The starting design was a 124-residue nanobody that sat with all three CDR loops against a bacterial Mtc1 family protein, covering a helical stretch and the neighbouring strand and loop.

Target sequence: MAWTWRFEKSDGTETEPALQPEEFPTQGDAESWIGEYWKELLEGGAAQVTLFEDSTKIYGPMSLQADGA

Starting nanobody: QVQLVESGGGLVQAGDSLRVSCAGSGFTFPGKGMGWFRQAPGKEREFVASIDLIENTNYADSVRGRFTISRDNAESMMYLQMNSLKPEDTAVYYCAAQKYYSEDYDSPSSYDYWGQGTQVTVSS

The two are predicted to dock like this:
Amino acid sequence: MAWTWRFEKSDGTETEPALQPEEFPTQGDAESWIGEYWKELLEGGAAQVTLFEDSTKIYGPMSLQADGA
Amino acid sequence: QVQLVESGGGLVQAGDSLRVSCAGSGFTFPGKGMGWFRQAPGKEREFVASIDLIENTNYADSVRGRFTISRDNAESMMYLQMNSLKPEDTAVYYCAAQKYYSEDYDSPSSYDYWGQGTQVTVSS
């Protein structure tokens, strides 16, 4: 199973992230990666992320922007 | 192997401040949703505060504006700063962590790992 992130601007359009992740073998690896790099992703123009297992949406979009942003 | 250990509880007067800490081991903090819950005698465990995998925070209405959750991922520590304490804040405070992200941040059932608790007593 491959765990991947979809990166979006705040209007929901897909965007090229500042960091291109590999596919992850586990959900925990994917979540650890986003927890490590979300600030850099936000600075690079990604506003929200959605998690997939293969082609199945698991959750999202999850906003990278703090309250009041 | 996952372990959460609370510390910093005690007896204080109404209006005082107190900071409780949660030391974690056996998992990496980046990417973990974590939270604080509390349980007073004769009551169910209730949500206090949460911090998610991208550092968004949520608070129970009864503590909003008085309590602040924070996390130091490099030190594997989570904190709850409690200001303007009231007698109704008296409880055992538990830290908790999710194995995988869940949007149900205020439900005890969405947390997989729990500490043993630290007692906070606020006298009038």
């Amino acid at each position: 199973m491959a765990w991947t992130w979809r990166f979006e601007k705040s209007d929901g359009t897909e965007t090229e992230p500042a960091l291109q992740p590999e596919e992850f073998p586990t959900q925990g690896d994917a979540e650890s990666w986003i927890g490590e790099y979300w600030k850099e992703l936000l600075e690079g123009g990604a506003a929200q992320v959605t998690l997939f297992e293969d082609s199945t949406k698991i959750y999202g979009p999850m906003s990278l922007q703090a309250d009041g942003a | 192997q996952v372990q959460l250990v609370e510390s910093g509880g005690g007896l204080v007067q109404a209006g005082d401040s107190l900071r409780v800490s949660c030391a974690g081991s056996g998992f990496t903090f980046p990417g973990k949703g974590m939270g604080w819950f509390r349980q007073a005698p004769g009551k169910e465990r209730e949500f206090v505060a949460s911090i998610d995998l991208i550092e968004n925070t949520n608070y129970a209405d009864s503590v909003r504006g008085r309590f602040t959750i924070s996390r130091d991922n490099a030190e594997s520590m989570m904190y709850l700063q409690m200001n303007s304490l009231k007698p109704e804040d008296t409880a055992v405070y538990y830290c908790a962590a999710q194995k995988y992200y869940s949007e149900d941040y205020d439900s005890p059932s969405s947390y997989d790992y729990w500490g043993q608790g630290t007692q906070v007593t606020v006298s009038s």

Residues are numbered sequentially along each chain, not by an antibody scheme. In CDR1, Pro30 rested on target Gly35. In CDR2, Leu53 met target Glu31 and Met62, Ile54 lay against target Trp38, Met62 and Leu64, and Glu55 also touched that tryptophan. In CDR3, Tyr100 and Tyr101 covered target Gln27, Glu31, Tyr59 and Met62. All structures and outcomes described here were computed from predictions of the interface, not measured.

The first variant changed binder asparagine 56 to histidine and tyrosine 101 to arginine. Asn56 had only grazed target Ala66, while Tyr101 had made a backbone hydrogen bond to target Glu31 and lain against Tyr59 and Met62. In silico, the pair raised affinity greatly, and both mutations were kept. Arg101 preserved the tyrosine's contacts, while His56 bonded to the backbone of target Gln65 and leaned on Asp67. That hold on the target loop may have helped, although neither mutation was tried alone.

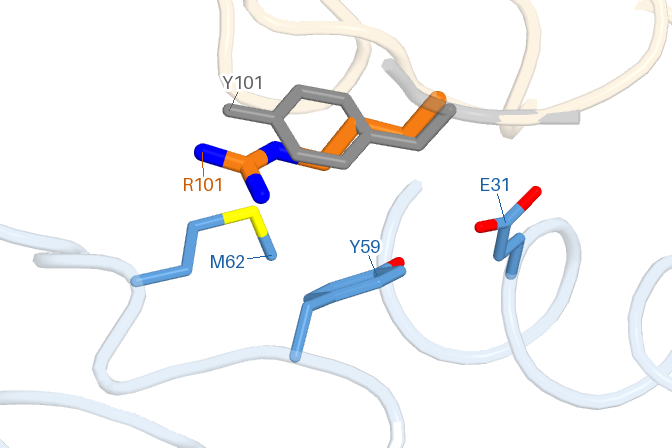
Tyrosine 101 to arginine, with the old side chain gray, the new one orange, and target Glu31, Tyr59 and Met62 blue. Here and below, any dashes link polar atoms that lie close in one sampled model; the text counts only contacts that most of the models share.

Next came isoleucine 54 to phenylalanine, at the binder position facing target Trp38, Met62 and Leu64. This yielded a binder predicted to grip more firmly than the best design so far, and it was carried forward. The ring additionally reached target Ile34 and Val49, probably filling the hydrophobic pocket more completely. Binder Leu53 meanwhile traded its packing for a backbone hydrogen bond to target Trp38.

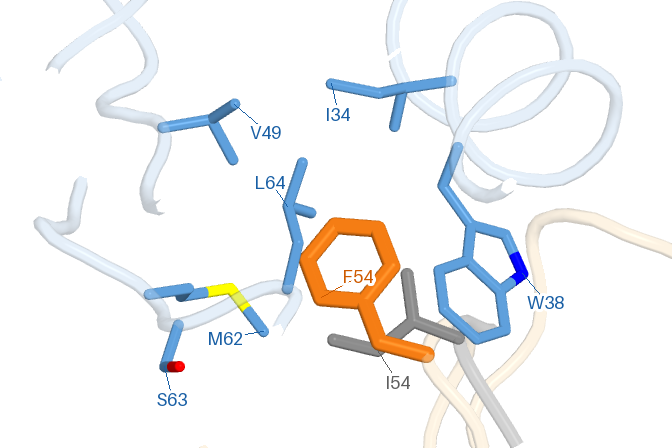
Isoleucine 54 to phenylalanine among target Ile34, Trp38, Val49, Met62 and Leu64.

Glutamate 55 to glutamine was then paired with tyrosine 100 to threonine. Binder Glu55 had touched target Trp38 and formed a salt bridge with Lys39, and binder Tyr100 had rested on target Gln27. The prediction amounted to a large setback, and the pair was dropped. The binder could not be placed reliably, so no contacts were available to explain the result.

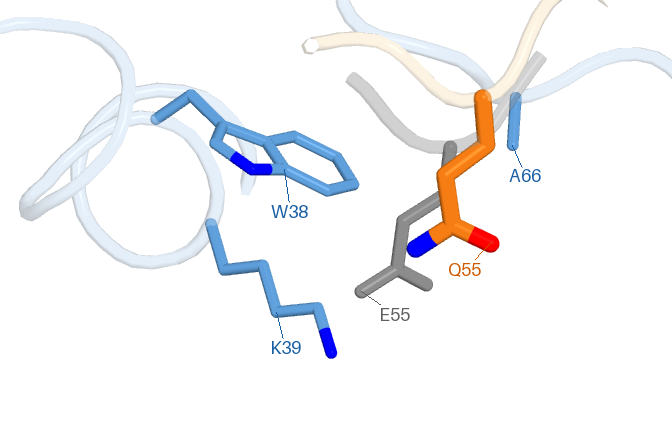
Glutamate 55 to glutamine beside target Trp38, Lys39 and Ala66.

Tyrosine 100 to asparagine, tried alone, replaced the binder ring lying on target Gln27. Computed binding showed a large loss relative to the best design so far, and tyrosine stayed. Asn100 hydrogen-bonded to target Gln27 and touched Tyr59, but CDR1 contacts shifted, and binder Leu53 and Arg101 lost their backbone bonds to target Trp38 and Glu31. The rearrangement apparently cost more than the new contacts returned.

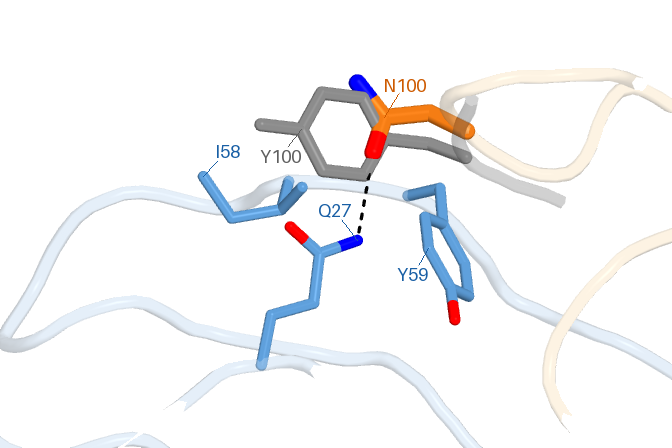
Tyrosine 100 to asparagine near target Gln27, Ile58 and Tyr59, with the old binder laid onto the new pose.

Glutamate 55 to glutamine was also tried alone, neutralizing the binder side chain next to target Trp38 and Lys39. In modelled binding it fell far short of the best design so far and was discarded. Gln55 still touched the tryptophan, but the salt bridge vanished, as did the backbone bond of binder Leu53. A new bond from binder Thr57 to target Asp67 did not compensate. Since glutamine is nearly the same shape as glutamate, the charge probably mattered.

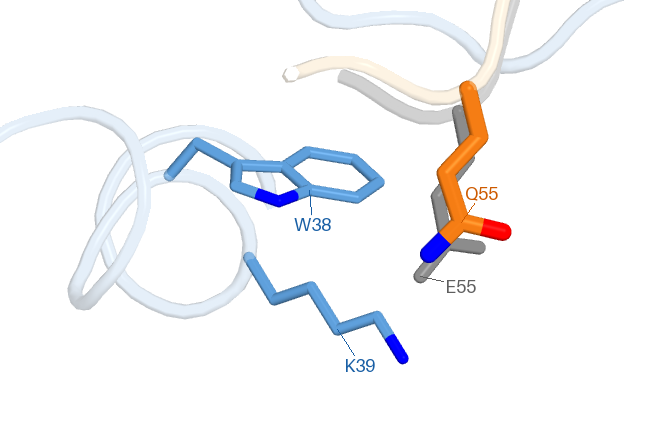
Glutamate 55 to glutamine beside target Trp38 and Lys39.

Another variant combined phenylalanine 54 to leucine, histidine 56 to arginine and threonine 57 to serine. These binder residues had, respectively, filled the pocket, held target Ser63, Gln65 and Asp67, and made a backbone bond to that aspartate. The mutations were expected to lower affinity and were not kept. Leu54 missed target Ile34 and Val49, Ser57 made no lasting contact, and binder Leu53 lost its backbone bond. Arg56 bonded to the target loop's backbone, but perhaps could not offset an emptier pocket.

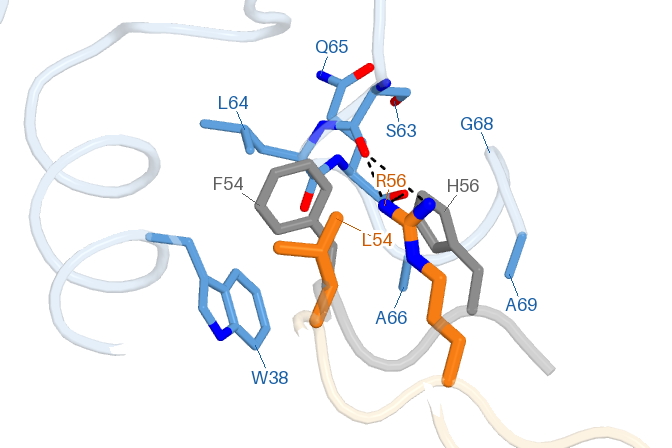
Phenylalanine 54 to leucine and histidine 56 to arginine, with target Trp38, Ser63, Leu64 and Gln65.

Histidine 56 to arginine was next joined by arginine 101 to tyrosine. Binder His56 had held the target loop, and Arg101 had met target Glu31, Tyr59 and Met62. The resulting binder was predicted to grip far less firmly than the best design so far and was set aside. Tyr101 kept the same partners, whereas Arg56 merely brushed the loop. Losing the histidine's hydrogen bonds was a plausible cause, though not an isolated one.

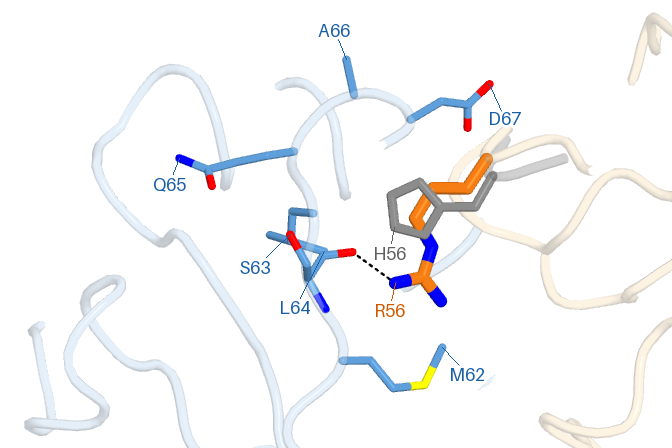
Histidine 56 to arginine along the target loop from Met62 to Asp67.

Threonine 28 to histidine, leucine 53 to isoleucine and serine 107 to glutamate came together. Binder Thr28 had touched target Ser32, Leu53 had bonded to target Trp38, and Ser107 had lacked a steady partner. The computed verdict was an improvement, and all three were adopted. His28 kept its predecessor's contact and added a hydrogen bond to target Glu36, Ile53 kept the backbone bond, and Glu107 remained unengaged. The added bond may have contributed, but the credit could not be divided.

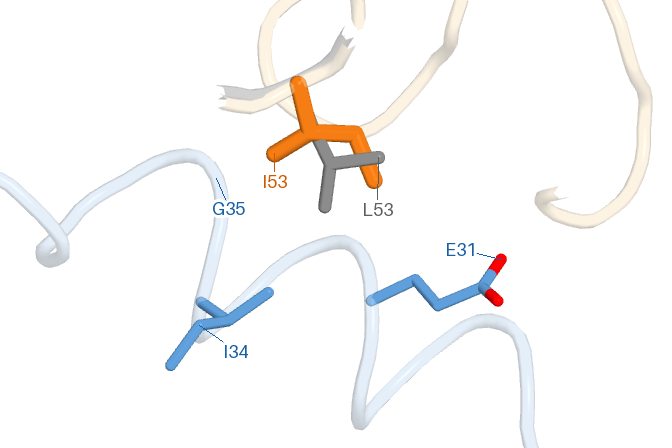
Leucine 53 to isoleucine beside target Glu31, Ile34 and Gly35.

The next variant carried proline 30 to alanine, tyrosine 100 to asparagine, aspartate 104 to tyrosine and serine 109 to glutamate. The first two binder residues had rested on target Gly35 and Gln27, and the others had made no stable contact. Predicted binding showed a gain over the best design so far, and the set was retained.

Ala30 and Asn100 preserved the old contacts, and Tyr104 and Glu109 found no steady partners. Asn100 also hydrogen-bonded to target Glu31, against which binder Ile53 now packed. The asparagine that had fared badly alone left both backbone bonds intact here, suggesting that its effect depended on the surrounding sequence.

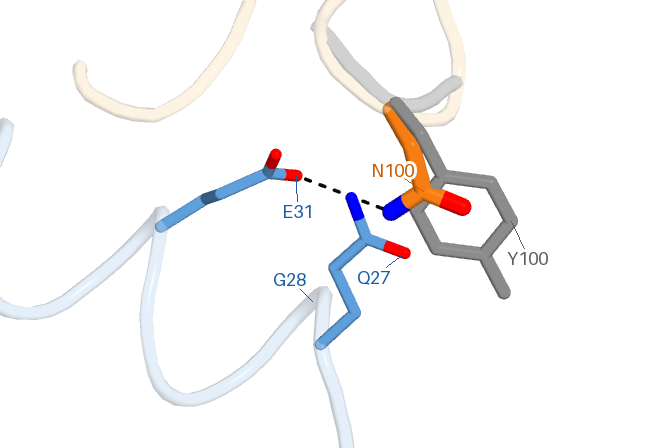
Tyrosine 100 to asparagine with target Gln27, Gly28 and Glu31.

Isoleucine 53 to leucine was then combined with phenylalanine 54 to tryptophan. Binder Ile53 had engaged target Glu31 and Trp38, and Phe54 had occupied the pocket. The variant's modelled binding greatly underperformed the best design so far, which stood. Leu53 kept the same contacts, while Trp54 reached target Trp5 and Tyr59 but lost Val49. The larger ring may have fitted the pocket poorly despite touching more residues.

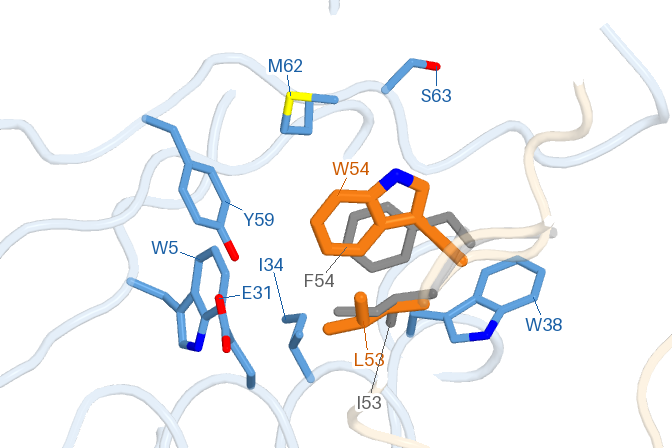
Phenylalanine 54 to tryptophan and isoleucine 53 to leucine, with target Trp5, Glu31, Trp38 and Tyr59.

Those two mutations were repeated alongside lysine 99 to arginine and arginine 101 to lysine. Binder Lys99 had skimmed target Glu31, and Arg101 had bonded to it while lying on target Tyr59 and Met62. In silico, affinity dropped sharply, and nothing was kept. Trp54 this time retained target Val49, and the exchanged basic residues kept their partners, so the contacts did not explain the loss.

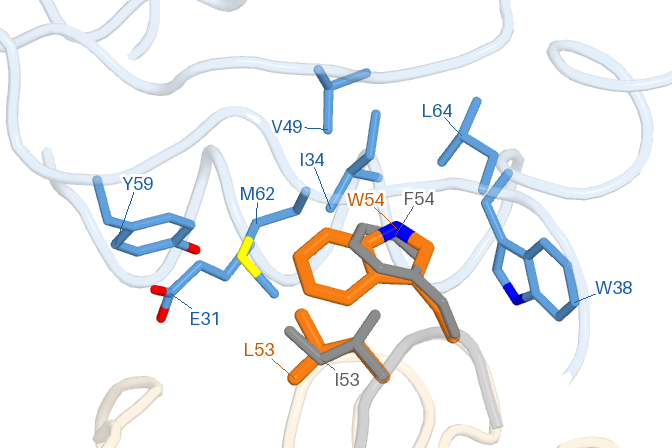
Phenylalanine 54 to tryptophan and isoleucine 53 to leucine, with target Glu31, Ile34, Trp38 and Val49.

A further variant changed binder isoleucine 53 to valine, phenylalanine 54 to leucine, asparagine 100 to leucine and arginine 101 to serine. Together the old residues had covered the pocket and target Gln27, Glu31 and Tyr59. This binder was predicted to hold much less firmly than the best design so far and was rejected. No dependable pose emerged, so any blame on the smaller side chains remained conjecture.

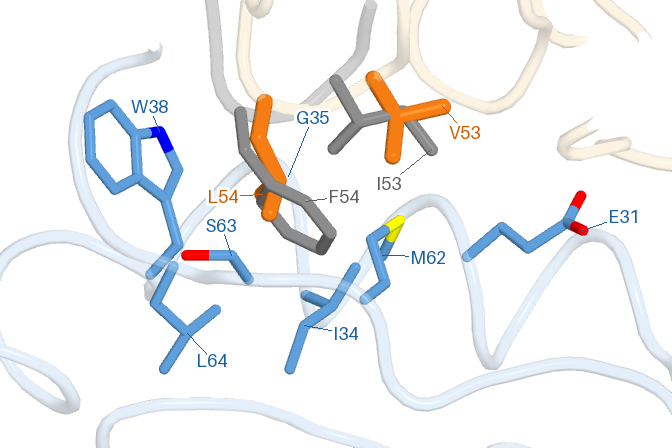
Phenylalanine 54 to leucine and isoleucine 53 to valine, with target Glu31, Ile34, Trp38 and Met62.

Isoleucine 53 to leucine was also tried with histidine 56 to glycine, lysine 99 to valine and arginine 101 to leucine. Binder His56 had held target Ser63, Gln65 and Asp67, while the other three had all touched target Glu31, the lysine only faintly. The computed result was a major setback, and the variant was abandoned. Gly56 scarcely reached the target loop, whereas the other replacements kept their contacts, which pointed tentatively to the missing histidine.

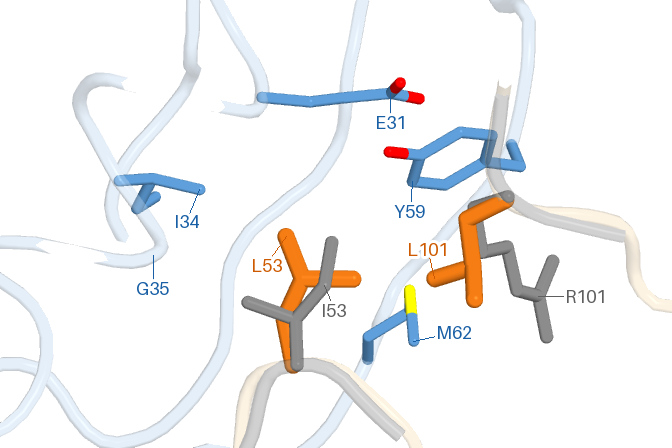
Arginine 101 to leucine and isoleucine 53 to leucine, with target Glu31, Tyr59 and Met62.

Isoleucine 53 to tyrosine alone altered the binder residue that lay on target Glu31 and made a backbone bond to Trp38. Predicted binding showed a heavy loss against the best design so far, and isoleucine stayed. Tyr53 kept both contacts, added target Ile34 and Met62, and hydrogen-bonded to Tyr59. These gains did not explain the outcome, although the ring may have crowded a surface already used by binder Phe54.

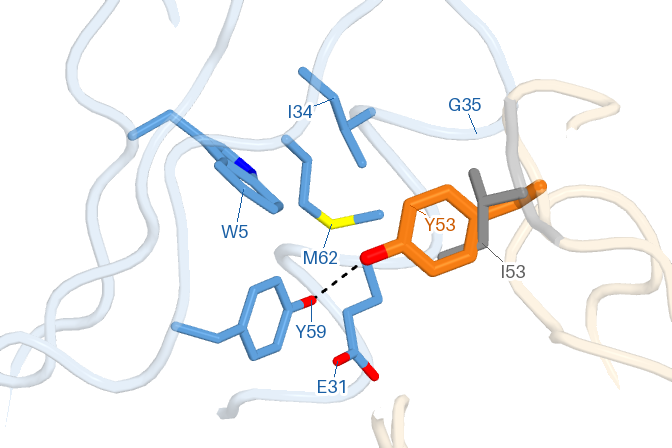
Isoleucine 53 to tyrosine among target Glu31, Ile34, Tyr59 and Met62.

Glycine 31 to arginine and aspartate 52 to glutamate were combined with asparagine 100 to tyrosine and arginine 101 to serine. Binder Gly31 had grazed the target helix and Asp52 target Met62, while the CDR3 pair had both bonded to target Glu31. Modelled binding lagged far behind the best design so far, which was retained. The pose was too uncertain to interpret, though arginine may have lacked room where glycine had been.

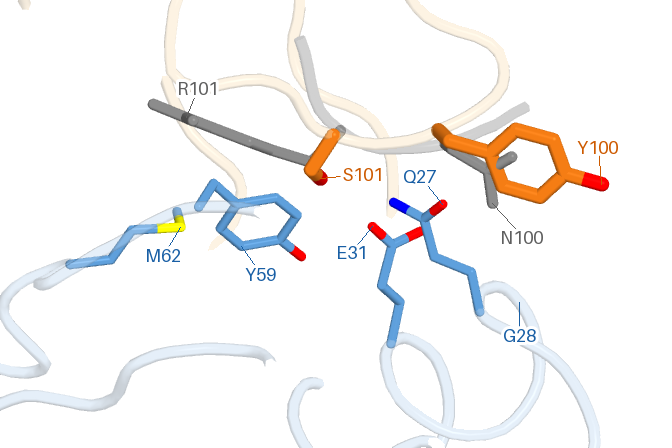
Arginine 101 to serine and asparagine 100 to tyrosine, with target Gln27, Glu31, Tyr59 and Met62.

Another variant joined isoleucine 53 to leucine, glutamate 55 to isoleucine, histidine 56 to arginine and lysine 99 to serine. The old binder residues had contacted target Glu31, Trp38, Lys39 and the loop. Affinity was expected to fall steeply, and the mutations were discarded. Ile55 made no steady contact, Leu53 lost its backbone bond, and Arg56 lay on target Met62 instead. Binder Phe54 also lost target Trp38, and Asn100 exchanged its bond to target Glu31 for one to Gly28. Removing the salt bridge and loop bond together probably let the binder slip.

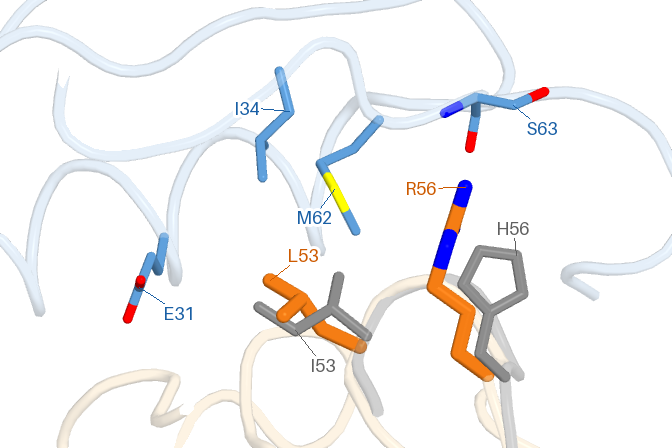
Histidine 56 to arginine and isoleucine 53 to leucine near target Glu31, Met62 and Ser63, with the old binder laid onto the new pose.

The best design overall was the ninth variant, which had a confidently modelled interface and was predicted to bind far better than the start. It carried His28, Ala30, Ile53, Phe54, His56, Asn100, Arg101, Tyr104, Glu107 and Glu109.

Final nanobody: QVQLVESGGGLVQAGDSLRVSCAGSGFHFAGKGMGWFRQAPGKEREFVASIDIFEHTNYADSVRGRFTISRDNAESMMYLQMNSLKPEDTAVYYCAAQKNRSEYYDEPESYDYWGQGTQVTVSS

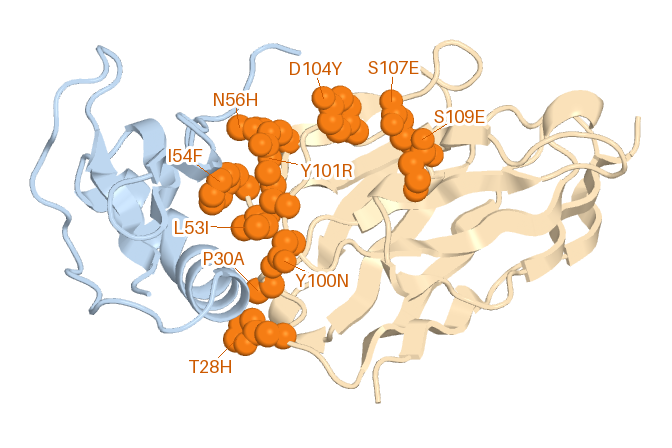
The final complex, with the target pale blue, the binder pale orange and side chains that differ from the start as orange spheres.

The predictions favored a binder anchored by CDR2: phenylalanine at 54 for the pocket of target Ile34, Trp38, Val49, Met62 and Leu64, a negative charge at 55 opposite target Lys39, and histidine at 56 bonding to the backbone of target Gln65. A medium aliphatic residue suited binder position 53, whose backbone bond to target Trp38 disappeared in several poorer variants. Binder His28 and Ala30 lay along the helix, while Asn100 and Arg101 bonded to target Glu31, although these four, like His56, were supported only in combination. The predictions disfavored neutralizing binder position 55, placing tyrosine at 53 or introducing Asn100 alone, as well as every combination with leucine or tryptophan at 54, or arginine or glycine at 56.